Interviewer: What surface of the target does this binder cover?

Designer: It covers a face made mostly of beta strands, along with the C-terminal tail, on a cell wall elongation regulator TseB-like domain-containing protein from Virgibacillus. All structures and binding outcomes here are computed, and none has been checked by experiment.

Interviewer: The binder is a nanobody, numbered sequentially along its chain rather than by an antibody scheme.

The target sequence is: MYHDIQTSKTTGFSYTKNKVLHETELQEVDSISRFQGKTEYHVVRGSTKKGEDKFVFVPIDKESEKLTIIDASKMISKKNIMEQWKQQCNNCELVEIIPAMVKDKPLWELTYKDSSGRYIFDYLSIYDGTRYEQFRLKSMFN

The starting nanobody is: QVQLVESGGGLVQAGGSLRLSCAASGSIGDILAMGWYRQAPGKQRELVAAIIRSGIILYADSVKGRFTLSRDNAKNTVYLQMNSLKPEDTAVYYCNVLTTKDYWGQGTQVTVSS

Structure prediction before any mutation:
């Protein structure tokens, strides 16, 4: 059986995995996520032969072939981002925390629903979690 | 200059289906979210469904399992497949594109009769 039900979310991930394994020091790929800014990125989390965890930002735009590689040891962790958020946001519902790239800046995109029912998109420095940008999506208004 | 072109509304009996589409064109910039809001007479405009940059789709509780939002990134177009329609879904449906600014379509009427 070869029917691919998840093609829209994971389209191109096999190509990205092969590219990263051949063009970087990664030995293993742990996960791949998508981020659609002006440039579409696949963001690969993996480890080297030496056990070093890395994040690799792979642009899908044909006009750019440069990979951005970040040592996970230099980043604020997803766990720490979530812990900071929990201390600041009461009665909130987490949607997702994923890597992002905006204007050549590596970031965490933190998406959550606040106590008033708005969806919040926080863009936080991938290195120290300081806020770069925030946007809101209203759930109800006149 | 940004233009949103909506289509697909109309009159349908309860239990029926409609598919809305919204194509965005012009100098849009970075799209943070695309989707649909709706407004019934005398009510606030409410979020129906939106797709954000990561591909996550947000649905209002009242439409989960019945409505499906999808996006064609190459065309900057979103589609809302509305199944199992109820009279309570009757509203004007507005396409919304969120960038640093909000852009809105003119709205399309969806009427679901008993």
């Amino acid at each position: 059986m070869y029917h691919d039900i998840q093609t829209s979310k994971t389209t191109g991930f096999s190509y990205t995995k092969n590219k990263v394994l051949h063009e970087t020091e990664l030995q293993e790929v742990d996960s791949i996520s998508r981020f659609q800014g002006k440039t579409e990125y696949h963001v690969v989390r993996g480890s080297t032969k030496k056990g070093e965890d890395k994040f690799v930002f792979v642009p899908i735009d044909k006009e750019s072939e440069k990979l951005t590689i970040i040592d996970a040891s230099k980043m604020i962790s997803k766990k720490n981002i979530m812990e900071q958020w929990k201390q600041q946001c009461n009665n909130c519902e987490l949607v997702e925390i994923i890597p992002a790239m905006v204007k050549d800046k590596p970031l965490w995109e933190l998406t959550y629903k606040d106590s008033s029912g708005r969806y919040i998109f926080d863009y936080l420095s991938i290195y120290d979690g300081t806020r770069y940008e925030q946007f809101r999506l209203k759930s109800m208004f006149n | 200059q940004v233009q949103l072109v909506e289509s697909g509304g109309g009159l349908v009996q309860a239990g029926g289906s409609l598919r809305l589409s919204c194509a965005a064109s012009g100098s849009i910039g970075d799209i943070l979210a695309m989707g649909w809001y709706r407004q019934a007479p005398g009510k606030q405009r409410e979020l129906v469904a939106a797709i954000i940059r990561s591909g996550i789709i947000l649905y209002a509780d009242s439409v989960k399992g019945r409505f499906t939002l999808s996006r064609d990134n190459a065309k900057n177009t979103v589609y809302l497949q509305m199944n199992s329609l109820k009279p309570e879904d009757t509203a004007v449906y507005y396409c919304n594109v969120l960038t640093t600014k909000d852009y809105w379509g003119q709205g399309t009427q969806v009427t679901v009769s008993s």

How do they meet?

Designer: The nanobody's CDR2 lies across the strands, while its framework residues Y37, Q44 through L47, and W104 meet the target's tail. Each variant adds one mutation to the template, meaning the best design so far.

Interviewer: What does I56Y do in CDR2?

Designer: Computed binding goes down. Isoleucine rests against target V95 and E96, whereas tyrosine keeps only V95. The framework also loosens, with Y37 losing target F141 and L47 losing its backbone hydrogen bond to target S139. The larger ring may disturb how the nanobody sits.

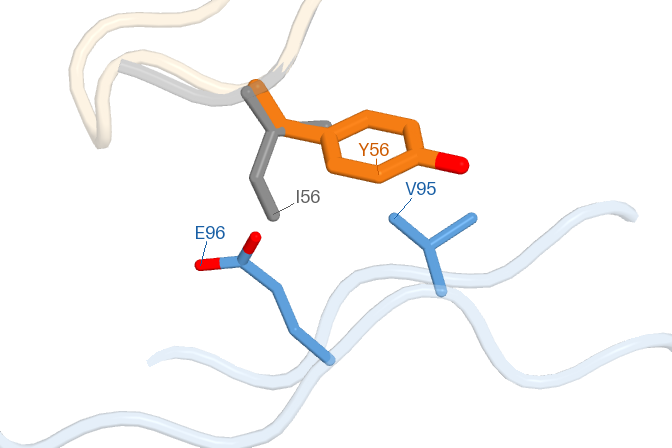
I56Y is shown near target V95 and E96, with the old side chain gray, the new one orange and target residues blue. In every panel, a dashed line is a polar contact in that particular model; the text counts only contacts that most of the models share.

Interviewer: And A50E, also in CDR2?

Designer: It is strongly disfavored by the calculation. Alanine only grazes target L137, and with glutamate the nanobody has no reliable placement, so there are no new contacts to interpret. A long, charged side chain probably fits poorly beside that leucine.

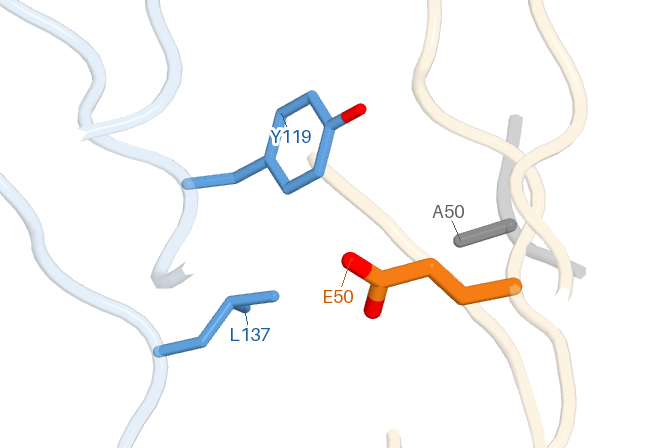
A50E is shown with target Y119 and L137.

Interviewer: What about K101R in CDR3?

Designer: Computed binding goes up, and this variant becomes the template. Neither lysine nor arginine holds a lasting contact with the target. Elsewhere, binder R53 gains contact with target V102, and binder S54 forms a backbone hydrogen bond with target Q36. The effect seems indirect, and the contacts don't reveal its cause.

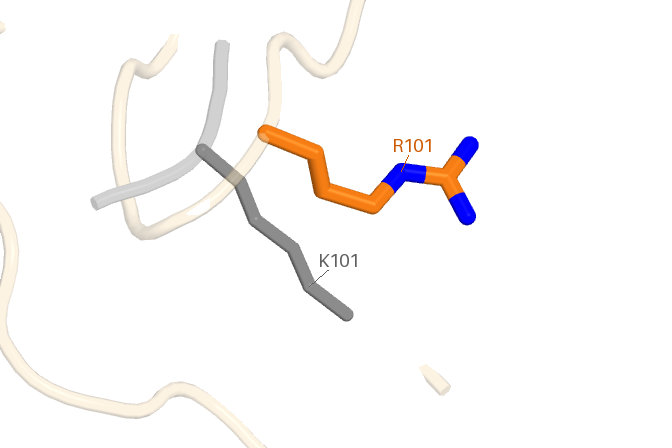
K101R is shown with no target residue near enough to draw.

Interviewer: How does I52L fare in CDR2?

Designer: That variant is less likely to bind, by the model. Both side chains touch target F121, but the nanobody shifts. Binder D30 and L32 gain contacts with target K38 and Y123, respectively, while L47 loses target Y119 and R53 loses target V102 and its salt bridge to E133. Moving the side chain's branch point may be enough to reseat the loop.

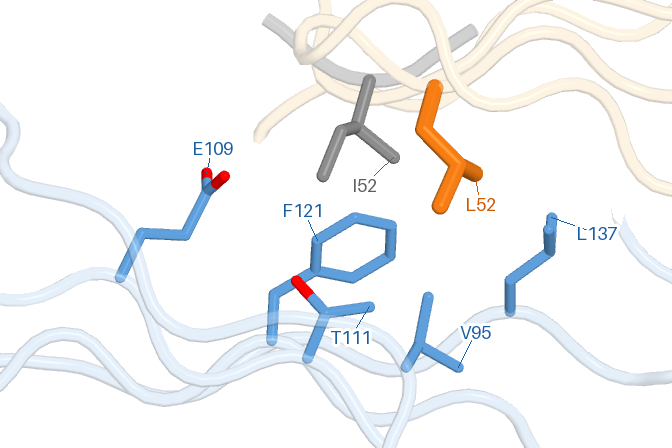
I52L is shown among target V95, E109, T111, F121 and L137.

Interviewer: What happens with L98K in CDR3?

Designer: Computed binding is about the same, so the template keeps leucine. Where leucine brushes target F135, R136 and L137, lysine lies against F135 and L137 and hydrogen bonds to the R136 backbone. Binder A33 and Q44 also gain contacts, while R45 loses its packing against target F141. Extra contacts need not add up to a better interface.

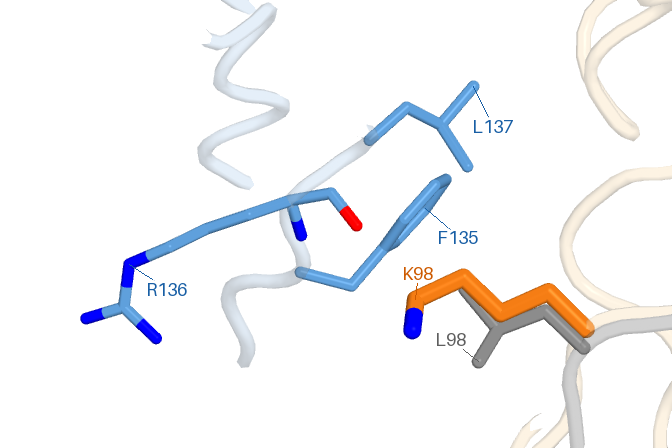
L98K is shown beside target F135, R136 and L137.

Interviewer: And L32I in CDR1?

Designer: The calculation favors it, and it joins K101R in the template. Leucine touches target F135, while isoleucine reaches both F135 and F121. Binder I52 also gains target T111, and R53 gains target F35. Isoleucine branches at the beta carbon, next to the backbone, and that shape may settle better against this aromatic patch.

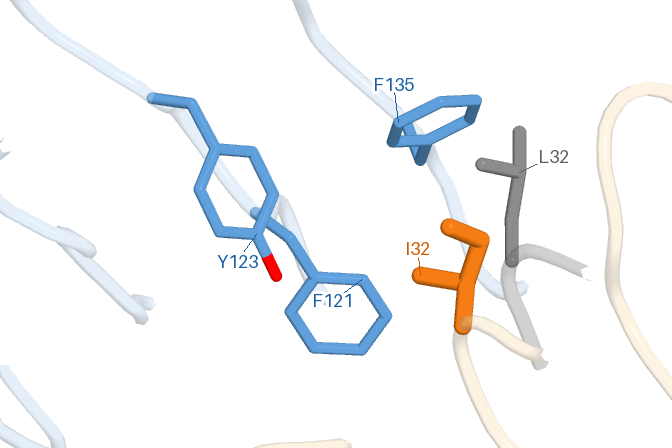
L32I is shown with target F121, Y123 and F135.

Interviewer: What does R53P do in CDR2?

Designer: It lowers computed binding. Arginine lies along target F35, Q36 and Y123 and forms a salt bridge with E133. Proline keeps F35 and the backbone hydrogen bond to Q36 but gives up the rest, and binder L58 loses target F121. Arginine's reach and charge both seem useful.

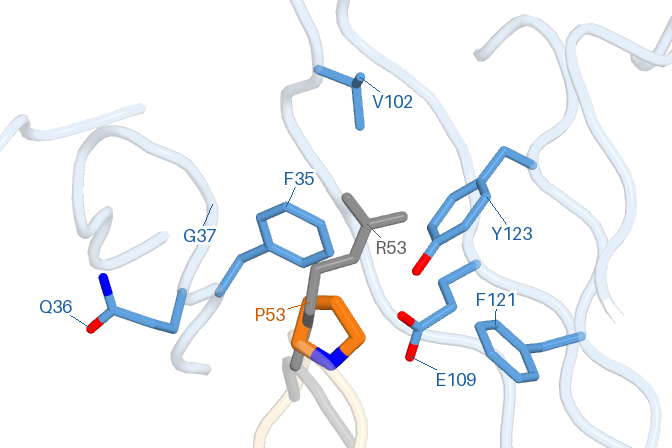
R53P is shown near target F35, Q36, F121 and Y123.

Interviewer: And its neighbor, S54D?

Designer: By the model, this variant is far less likely to bind. Serine touches target I98, hydrogen bonds to E109, and bonds through its backbone to K9. Aspartate keeps only I98 and brings a negative charge close to target E96 and E109, so repulsion probably adds to the cost of the lost bonds. Binder R53 also loses its salt bridge.

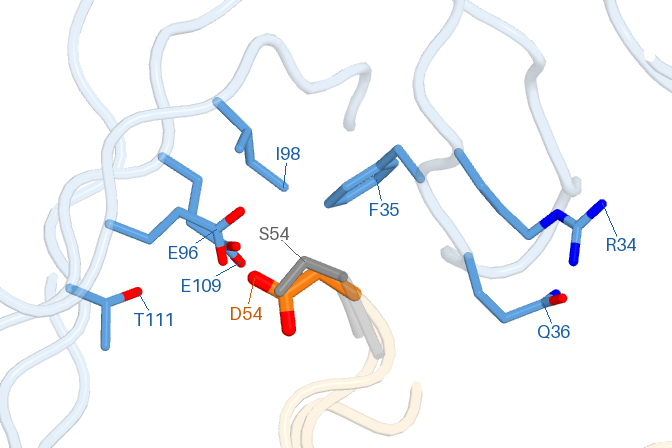
S54D is shown with target residues including E96, I98 and E109.

Interviewer: How about L58W, further along CDR2?

Designer: Computed binding drops sharply. Leucine fits against target V95, Y119 and F121. Tryptophan keeps the two aromatics but loses V95, and the nanobody moves. Despite new CDR2 contacts, binder I32 leaves target F121 and F135, and I52 leaves target T111. The double ring is probably too bulky for the template's arrangement.

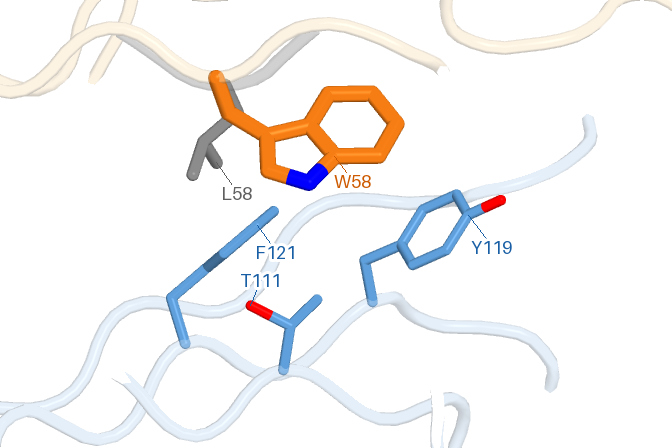
L58W is shown near target T111, Y119 and F121, with the old binder laid onto the new pose.

Interviewer: What comes of I32T in CDR1?

Designer: The calculation has no clear preference, and isoleucine stays. Threonine keeps target F135 but loses F121, while binder R53 gains a backbone hydrogen bond with target G37. Since threonine is also beta-branched, isoleucine's advantage over leucine may owe more to shape than to touching F121.

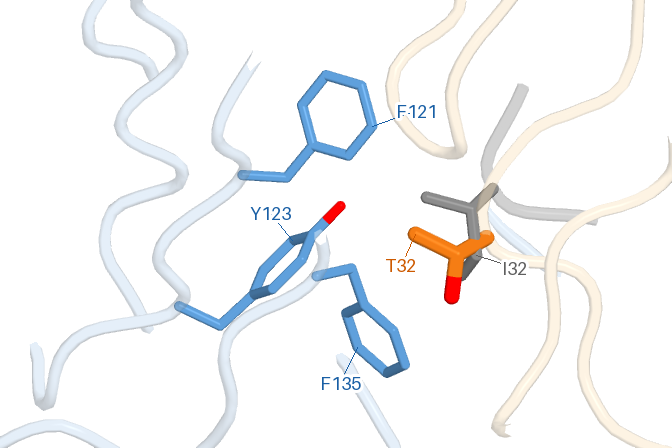
I32T is shown beside target F121, Y123 and F135.

Interviewer: And L58Y in CDR2?

Designer: It is heavily disfavored by the calculation. Tyrosine retains target V95 and Y119 but loses F121. As with tryptophan, binder I32 loses target F121 and I52 loses target T111. Both results suggest that a large ring here disrupts the neighboring packing.

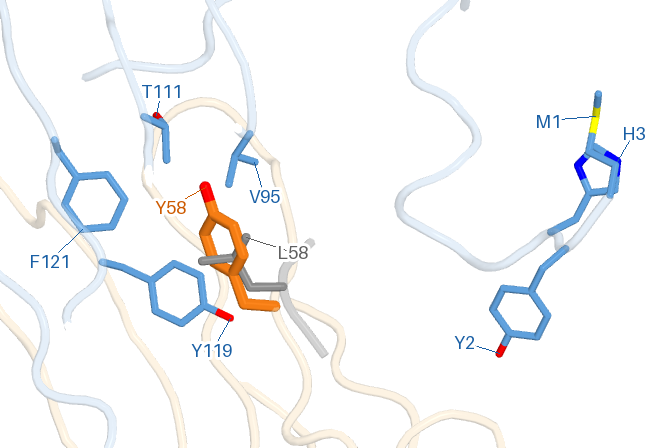
L58Y is shown with target residues including V95, T111, Y119 and F121.

Interviewer: What does I52L do now that the template carries I32?

Designer: Computed binding goes down again. Leucine touches target T111 and F121 just as isoleucine does, so the contacts don't explain it. The same result on two templates suggests a preference for isoleucine's shape.

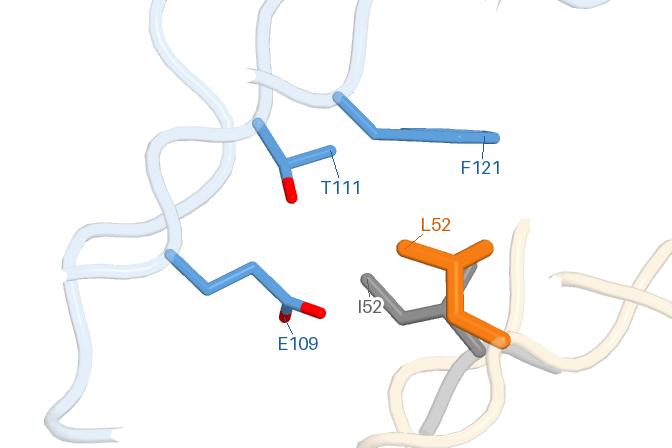
I52L is shown next to target E109, T111 and F121.

Interviewer: What about I57N in CDR2?

Designer: The model makes it less likely to bind. Isoleucine rests on target Q6 and shares a backbone hydrogen bond with D4, whereas asparagine keeps no consistent contact. Isoleucine favors an extended backbone more than asparagine does, which may help it pair with the target's N-terminal strand.

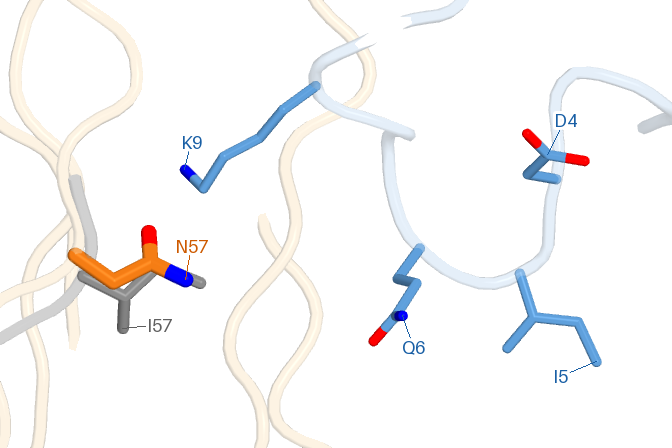
I57N is shown alongside target D4, I5, Q6 and K9.

Interviewer: And D30L in CDR1?

Designer: Computed binding is essentially unchanged, and the template keeps aspartate. A glancing contact with target K38 gives way to leucine resting on G37. This target loop seems to accept either a charged or a nonpolar neighbor.

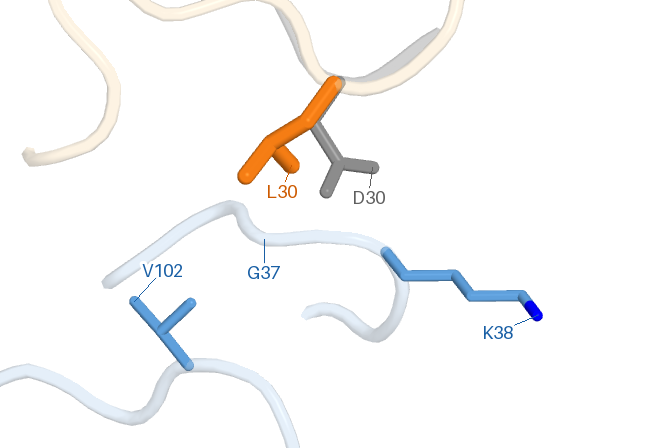
D30L is shown near target G37, K38 and V102.

Interviewer: How does R53F fare in CDR2?

Designer: The calculation disfavors it. Phenylalanine keeps target F35 and Y123, adds G37, K38 and V102, and moves its backbone hydrogen bond from Q36 to G37. It cannot form the salt bridge with target E133, and the broader packing apparently fails to compensate.

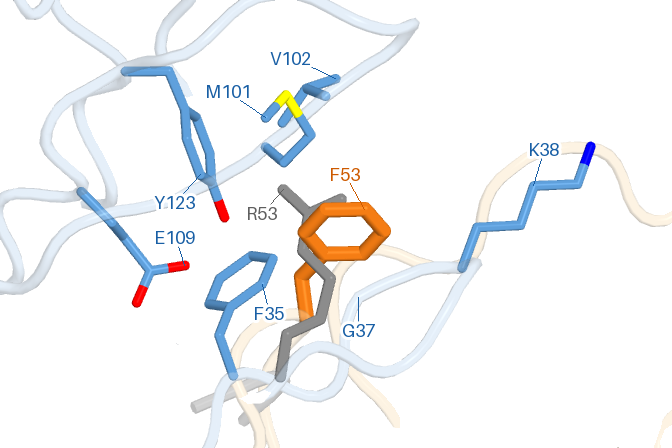
R53F is shown among target F35, G37, K38, V102 and Y123.

Interviewer: What happens with S54R?

Designer: Computed binding falls a long way. Arginine touches target F35 and I98 but loses serine's hydrogen bonds to K9 and E109, and binder I52 loses target T111. With both charges faring poorly, the site seems to call for a small hydrogen-bonding residue, even though acidic groups are nearby.

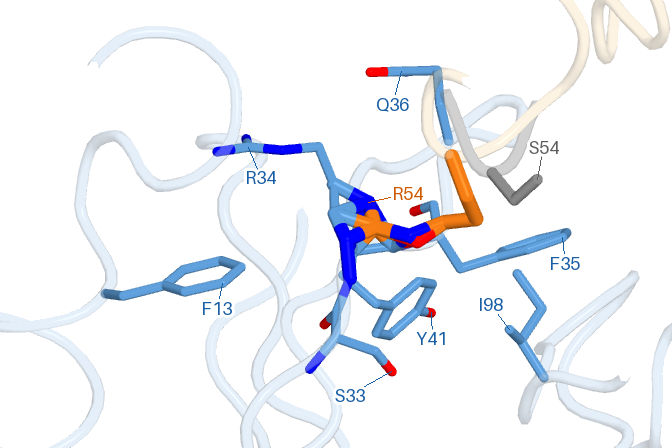
S54R is shown with target residues including R34, F35, Q36 and I98.

Interviewer: And R53T?

Designer: That variant is much less likely to bind, by the model. Threonine keeps target F35 and the Q36 backbone bond, and adds hydrogen bonds to E109 and Y123. It loses the packing against Q36 and Y123 and the E133 salt bridge. All three replacements lack that bridge, a plausible shared cost, though the contacts don't explain why threonine suffers most.

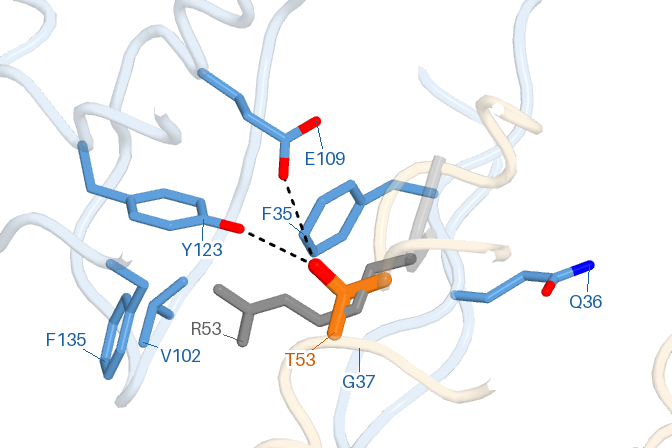
R53T is shown near target F35, Q36, E109 and Y123.

Interviewer: What does L98P do in CDR3?

Designer: The calculation strongly disfavors it. In this template leucine touches target F121, while proline touches L137 instead. Some contacts appear elsewhere, but binder I32, Q44 and L47 lose target F121, F141 and Y119, respectively. Since lysine is tolerated on the earlier template, proline's rigid backbone and missing amide hydrogen are the likelier problem.

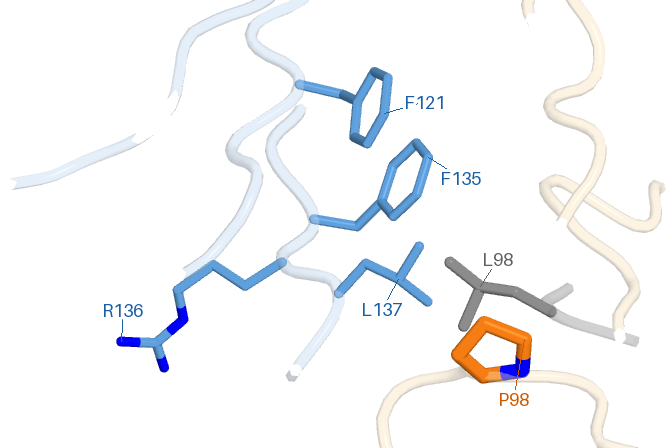
L98P is shown with target F121, F135, R136 and L137.

Interviewer: Which design is best overall?

Designer: It is the template carrying K101R and L32I. Its computed binding is far better than the starting nanobody's, and its interface is predicted with confidence.

Its sequence is: QVQLVESGGGLVQAGGSLRLSCAASGSIGDIIAMGWYRQAPGKQRELVAAIIRSGIILYADSVKGRFTLSRDNAKNTVYLQMNSLKPEDTAVYYCNVLTTRDYWGQGTQVTVSS

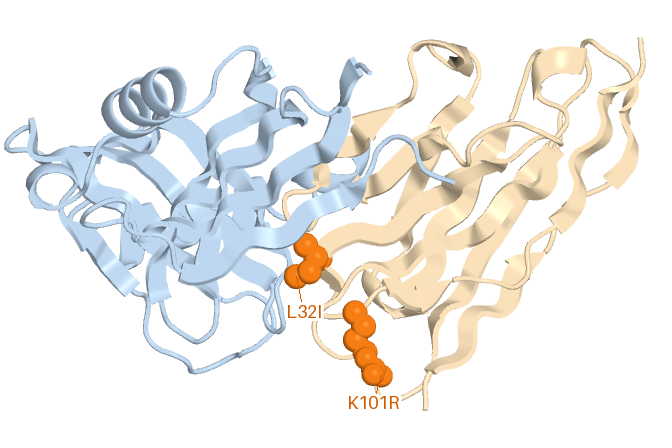
The whole final complex is shown with the target pale blue, the binder pale orange, and the side chains changed by L32I and K101R as orange spheres.

Interviewer: So what does this target want from a binder?

Designer: The predictions favor medium-sized aliphatic side chains around target F121: isoleucine at binder position 52, leucine at 58, and isoleucine at 32, where beta-branched threonine does about as well. They favor arginine at 53 to reach target E133, a small serine at 54 to bond with target E109, and isoleucines at 56 and 57 beside the target's N-terminal strand. Arginine is preferred to lysine at 101, for unclear reasons. The framework holds the target's tail around F141 in the model, although no variant changes those binder residues.

Position 30 tolerates leucine and position 98 tolerates lysine, without predicted gain. The predictions argue against large rings at 56 or 58, glutamate at 50, either charge at 54, leucine at 52, asparagine at 57, proline at 98, and giving up the arginine at 53.